Design review of a nanobody against a Pseudonocardia LytTR family protein

The target was a LytTR family DNA-binding domain-containing protein from Pseudonocardia, possibly just one domain of it.

Target sequence: MLPVEAAGRTRYVRREDVRFVEAHGDYVRLHLPGGSHLVRIPLSRLEEHWDPHRFVRVHRSFLLHLPAVRELRSDAGGGLLAHTDAGDVPVSRRHARDLRDQLLAAATAGALDGHRAPDGDGPGSDRGRP

Starting nanobody sequence: QVQLVETGGGLVQPGGSLKLSCAASGSTSGIDPMGWYRQAPGKQRELVATMIRIGSTFSEDSVKGRFTISRDNAKNTVYLQMNSLKPEDTAVYYCNAHDDDDEDKEYWGQGTQVTVSS

All structures and binding effects described here came from computation, not from experiment.

The first candidate, D32I/D101H, was a much poorer predicted binder than the starting nanobody. The binder's Asp32 had hydrogen-bonded to target His59, while its Asp101 had made a salt bridge with target Arg94 and a hydrogen bond to Ser92. The candidate could not be placed reliably on the target, so its new contacts were unknown, but removing two carboxylates beside a basic surface was a plausible cause.

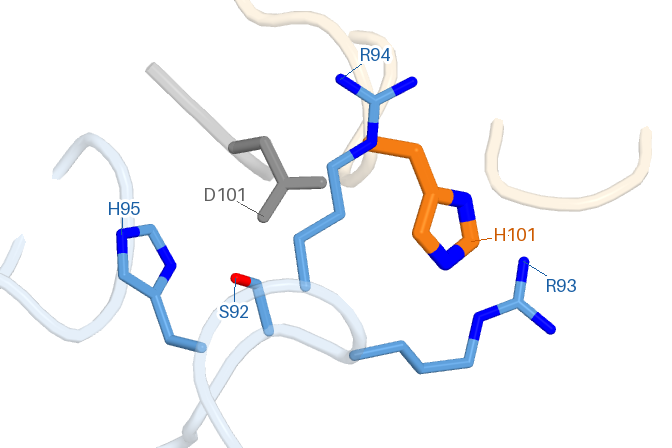
D101H, overlaid on the earlier pose near target Ser92 and Arg94, with the old side chain gray, the new one orange and target residues blue. The close-ups each come from a single predicted structure, whose polar contacts are dashed; the description keeps to bonds found in a majority of the models.

P33I/F58Y came out far behind the start in the prediction. The binder's Pro33 had only grazed target Arg60 and Ser61, and its Phe58 had rested against target His24. No dependable binding geometry emerged. Replacing proline may have loosened CDR1, or the added hydroxyl may have fitted poorly, but the two effects could not be separated.

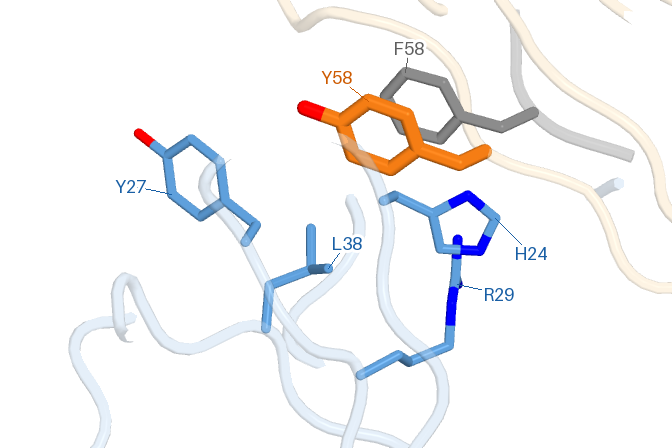
F58Y beside target His24, Tyr27, Arg29 and Leu38.

I52Y/F58E was predicted to be damaging. In the binder's CDR2, Ile52 had packed against target Phe62, and Phe58 against target His24. The new arrangement was too uncertain to interpret, although a bulky ring at one position and a charge at the other could each have upset this nonpolar packing.

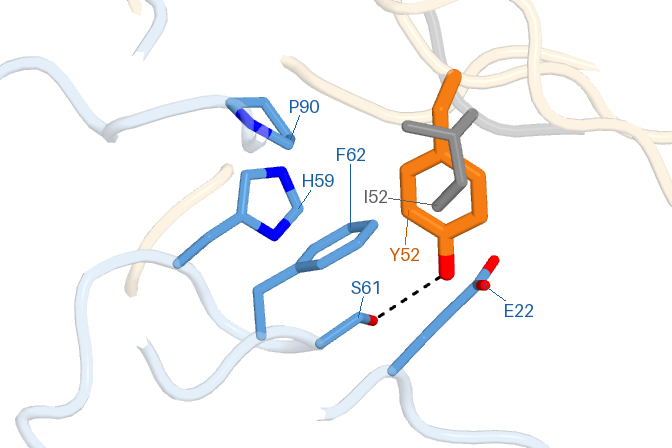
I52Y among target Glu22, His59, Ser61, Phe62 and Pro90.

With P33E/I52P, the nanobody was expected to be a much weaker binder. The substitutions put a charge where binder Pro33 had brushed target Arg60 and Ser61, and a proline where binder Ile52 had met target Phe62. Proline may have distorted the CDR2 backbone, but there was no trustworthy complex to check. The starting design remained the running best.

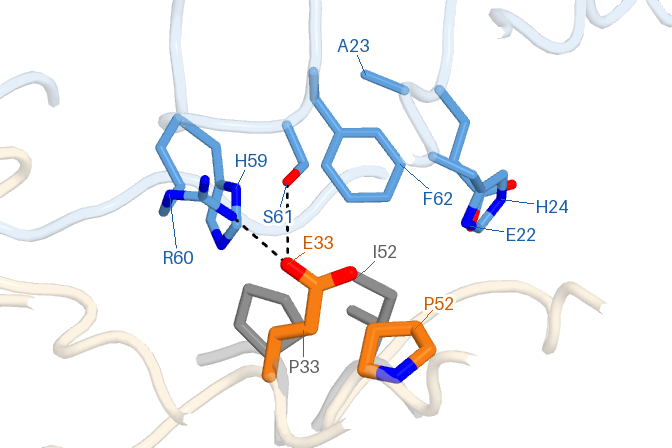
I52P and P33E near target His24, Arg60, Ser61 and Phe62.

S29G/D102S came out far ahead in the prediction. Binder Ser29 had hydrogen-bonded to target Arg93, whereas glycine made no lasting contact. Binder Asp102, in CDR3, had sat near the like-charged target Glu47, and the neutral serine just skimmed target Arg94. Nearby, binder Asp100 gained a salt bridge with target Arg94 and packing against Arg60, whose backbone it now bonded through its side chain instead of its main chain. Binder Asp101 gave up its bond to target Ser92 and its packing against Arg94. Relief of repulsion may have let CDR3 settle more favorably, though the glycine could also have contributed. Both substitutions were carried forward in the new running best.

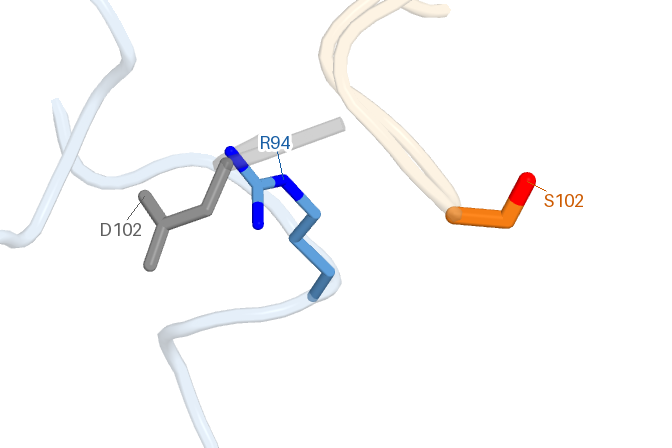
D102S near target Arg94, with the old binder overlaid on the new pose.

Against this design, F58P/D100G was predicted to be severely damaging. Binder Phe58 had lain against target His24, Tyr27 and Leu38, and binder Asp100 had engaged target Arg60, Ser92 and Arg94. The candidate's position on the target was unresolved, which was consistent with losing an aromatic contact and a polar network at once.

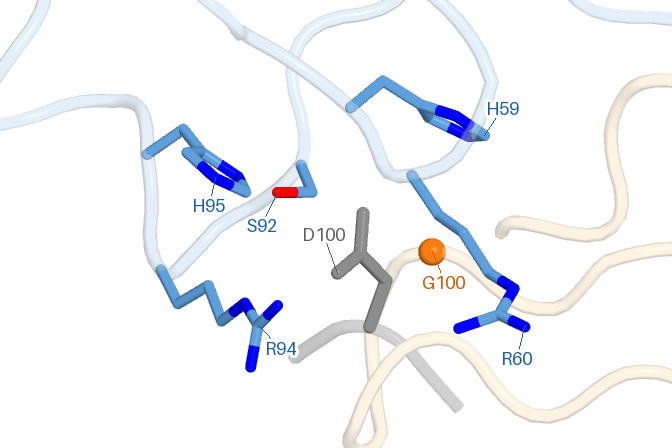
D100G among target His59, Arg60, Ser92 and Arg94.

F58Y/D100N was a poorer predicted binder than the running best. The binder's Tyr58 still met target His24 and Leu38 but not Tyr27, and its Ile52 lost contact with target His24. Binder Asn100 kept the bond to the target's Arg60 backbone and added one to His59, but lost the Ser92 hydrogen bond and the Arg94 salt bridge. The amide apparently reproduced only part of the carboxylate's role, though the CDR2 losses may have mattered too.

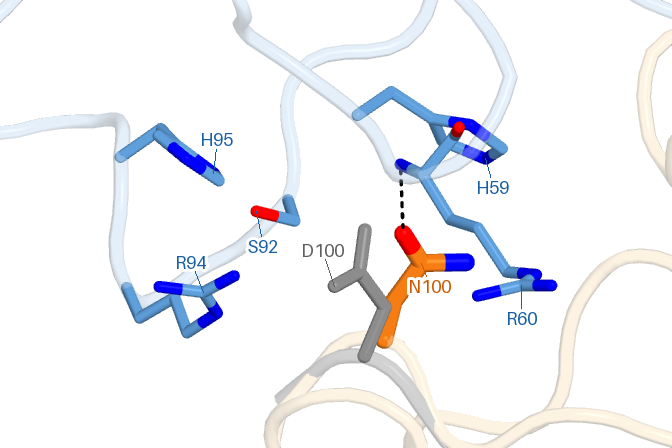
D100N with target His59, Arg60, Ser92 and Arg94.

The prediction put D100N/S102D far behind. Binder Asn100 touched target His59 and bonded to the Arg60 backbone, but no longer engaged Ser92 or Arg94. The restored binder Asp102 found no stable partner, and binder Asp104 lost its salt bridge and packing with target Arg60, against which binder Glu103 now lay. Since net charge was unchanged, the placement of charge along CDR3 appeared to be what counted.

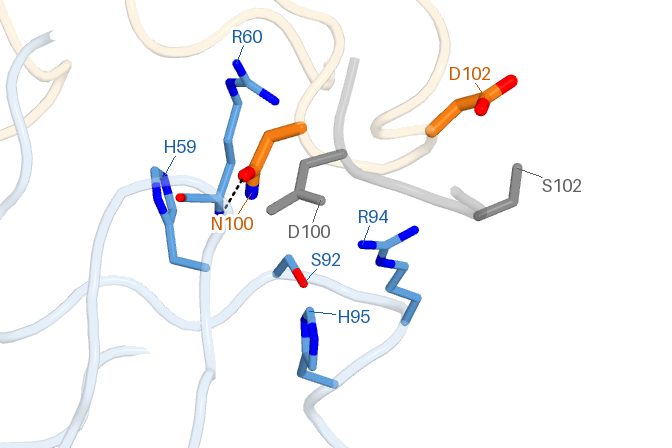
D100N and S102D near target His59, Arg60, Ser92 and Arg94.

H98D/D100N was expected to give a much weaker binder. Binder His98 had packed against target Arg60 and hydrogen-bonded to it, and Asp98 kept the packing while forming a salt bridge. However, binder Asn100 lost the links to target Arg94, and binder Asp104 stopped packing against target Arg60. A new ion pair with Arg60 evidently did not make up for the accompanying losses.

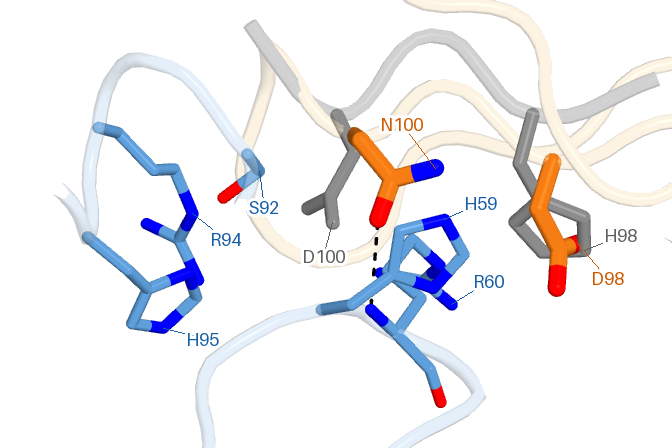
D100N and H98D beside target His59, Arg60 and Arg94.

I54H/H98F came out behind in the prediction. Binder His54 lay against target Pro90, as isoleucine had. Binder Phe98 stayed against target Arg60 but could not form histidine's hydrogen bond, while binder Asp104 gained a salt bridge with target Arg94. The missing bond, or a more polar side chain against the proline ring, may have outweighed that gain.

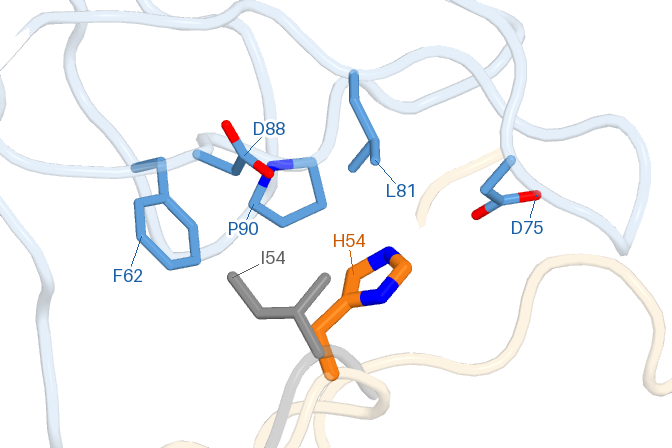
I54H near target Phe62, Leu81, Asp88 and Pro90.

The next candidate, I52L/F58Y, was a far poorer predicted binder. Binder Leu52 retained target Phe62 but lost His24, and binder Tyr58 again lacked the contact with target Tyr27. Such a large effect from conservative substitutions suggested that this patch was sensitive to side-chain shape, although the contacts alone did not fully explain its size.

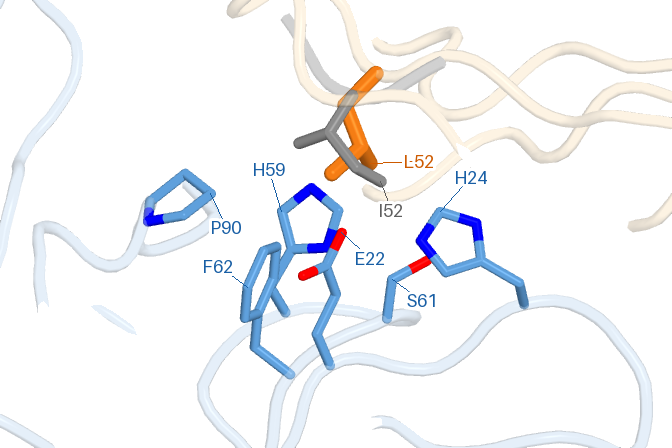
I52L among target Glu22, His24, Ser61 and Phe62.

H98E/D100N was predicted to be damaging. Binder Glu98 packed against target Arg60 with neither a hydrogen bond nor a salt bridge, and binder Asn100 again lost target Arg94. The binder's Asp101 and Asp104 also lost packing with target Arg93 and Arg60, respectively, while its Ile52 picked up target Glu22. The setback was smaller than with H98D/D100N, so in this background glutamate suited position 98 better than aspartate, despite the aspartate's salt bridge.

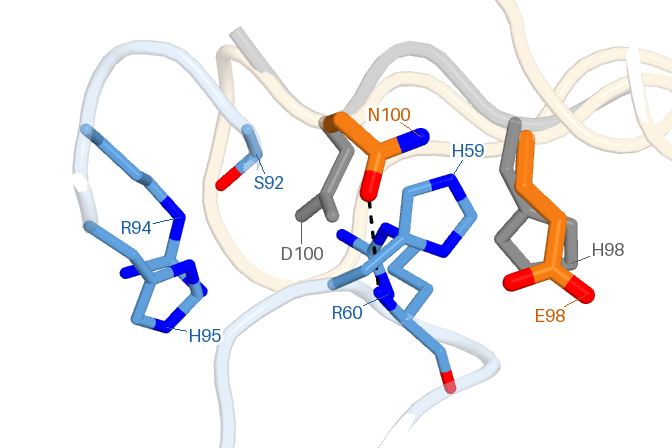
D100N and H98E near target His59, Arg60, Ser92 and Arg94.

D101M/D104E fell far behind the running best in the prediction. Binder Asp101 had formed a salt bridge with target Arg93 and a main-chain hydrogen bond with Arg94, but methionine kept only the packing against Arg93. Binder Glu104 lost aspartate's hold on target Arg60 despite having the same charge. Binder Asp100 also left target Arg60 and switched its salt bridge from Arg94 to Arg93, suggesting that these acidic residues worked as an interdependent set.

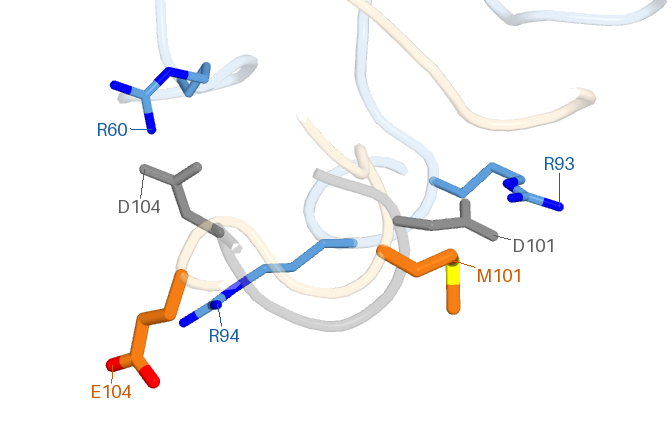
D101M and D104E with target Arg60, Arg93 and Arg94.

D32G/I52L was expected to be a much weaker binder. Glycine removed the hydrogen bond and packing between binder Asp32 and target His59. Binder Leu52 this time kept both target His24 and Phe62 and added Ser61, so lost packing there was an unlikely cause. Binder Asp100 lost its bond to the target's Arg60 backbone, its Ser92 packing and its Arg94 salt bridge, hinting that the disturbance had spread to CDR3.

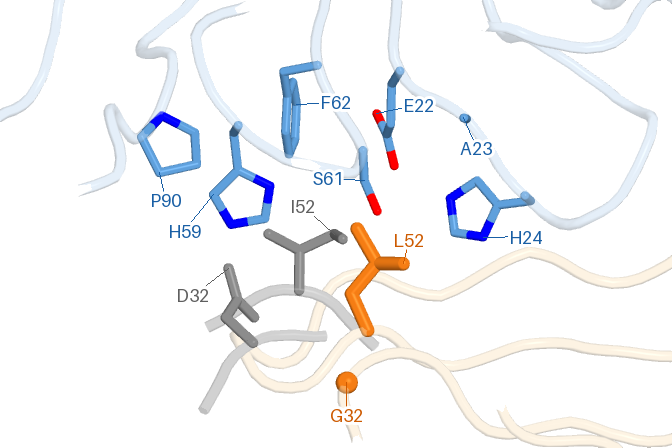
I52L and D32G near target His24, His59, Ser61 and Phe62.

T50N/R53Y was a better predicted binder than the running best. In CDR2, binder Asn50 preserved threonine's hydrogen bond to target His24 and added packing against it. Binder Tyr53 exchanged arginine's salt bridge with target Asp75 for a hydrogen bond, and lay against both Asp75 and Pro90. Each substitution kept a polar partner while adding close contact, which probably explained the gain, though neither was tested alone. Both joined S29G/D102S in the running best.

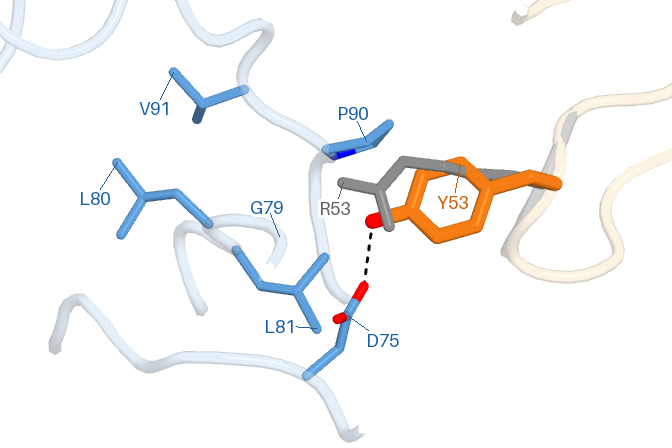
R53Y beside target Asp75, Leu81 and Pro90.

On that background, D32N/T57S was predicted to be highly damaging. Binder Asp32 had hydrogen-bonded to target His59, whereas binder Thr57 had made only glancing contact with target His24 and Arg29. No reliable complex was obtained. The result fitted the earlier setbacks on replacing Asp32, but a structural role for Thr57 could not be excluded.

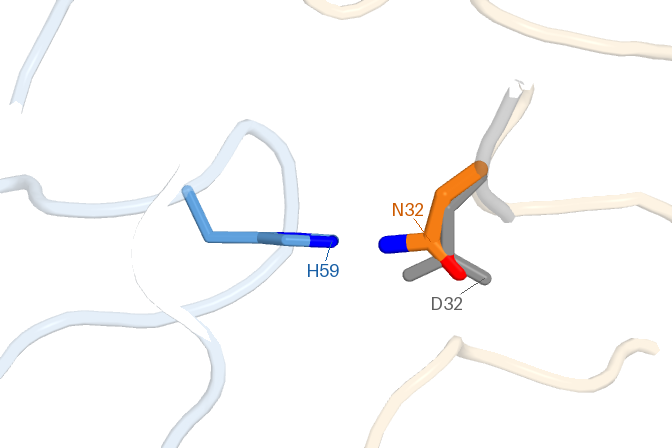
D32N beside target His59, with the candidate overlaid on the earlier pose.

S102Y/D104N came out behind in the prediction. Binder Tyr102, like serine, hardly reached target Arg94, so the larger ring added no evident contact. Binder Asn104 lost the salt bridge and packing with target Arg60 and only brushed Arg60 and Arg94. The missing charge was the likelier explanation.

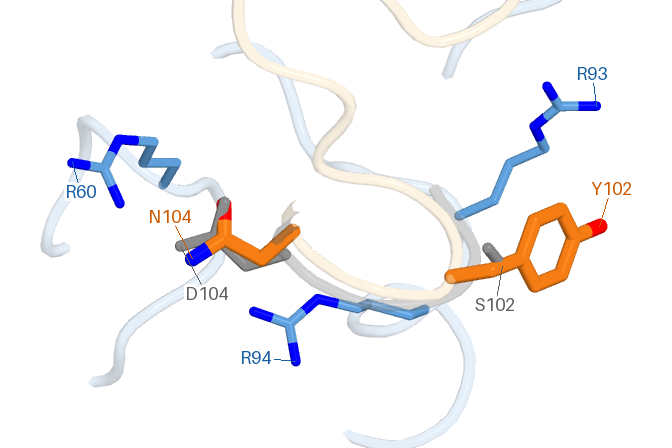
D104N and S102Y near target Arg60, Arg93 and Arg94.

P33N/I54L was a much poorer predicted binder. Binder Asn33 traded proline's packing against target Arg60 for a hydrogen bond to Ser61. Binder Leu54 still met target Pro90, but the neighboring Tyr53 no longer did, and binder Asp100 lost its backbone bond to target Ser92 and its salt bridge with Arg94. A looser CDR1 or altered branching at position 54 may have shifted the adjacent loops.

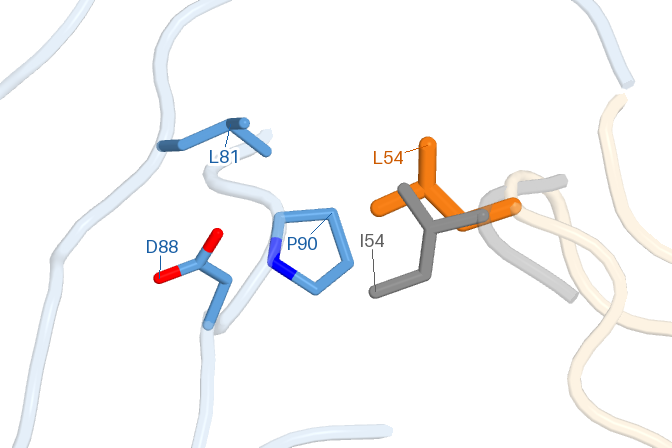
I54L beside target Leu81, Asp88 and Pro90.

The best design overall carried S29G/T50N/R53Y/D102S. It was expected to be a much stronger binder than the start, and its interface was modelled with confidence.

Final sequence: QVQLVETGGGLVQPGGSLKLSCAASGSTGGIDPMGWYRQAPGKQRELVANMIYIGSTFSEDSVKGRFTISRDNAKNTVYLQMNSLKPEDTAVYYCNAHDDDSEDKEYWGQGTQVTVSS

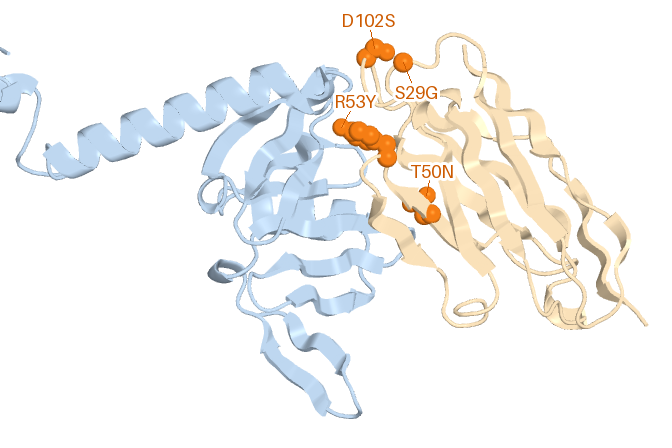
The whole final complex, with the target pale blue, the binder pale orange and side chains that differ from the start as orange spheres.

The predictions favored precisely placed aspartates in CDR3, facing the target's arginines. Binder Asp100 paired with target Arg94 and bonded to the Arg60 backbone, Asp101 paired with target Arg93, and Asp104 with target Arg60. The binder's His98 and Pro33 also lay against Arg60, and its Asp32 hydrogen-bonded to target His59. Negative charge was not welcome everywhere, since the favored designs had a neutral serine at binder position 102, introduced together with Gly29.

In and around CDR2, the predictions favored closely fitting nonpolar side chains: Ile52 against target His24 and Phe62, Ile54 against target Pro90, Phe58 against target His24, Tyr27 and Leu38, and framework Leu47 against target His24. Binder Asn50 and Tyr53 combined packing with hydrogen bonds to target His24 and Asp75, respectively, and binder Ser56 bonded to target Glu22.

The predictions argued against replacing the binder's Asp32, Pro33, His98 or interface aspartates in CDR3, and against assuming that similar residues were interchangeable, whether Asn or Glu for Asp, Leu for Ile, or Tyr for Phe. Because every candidate changed two positions, these preferences for individual residues remained inferences.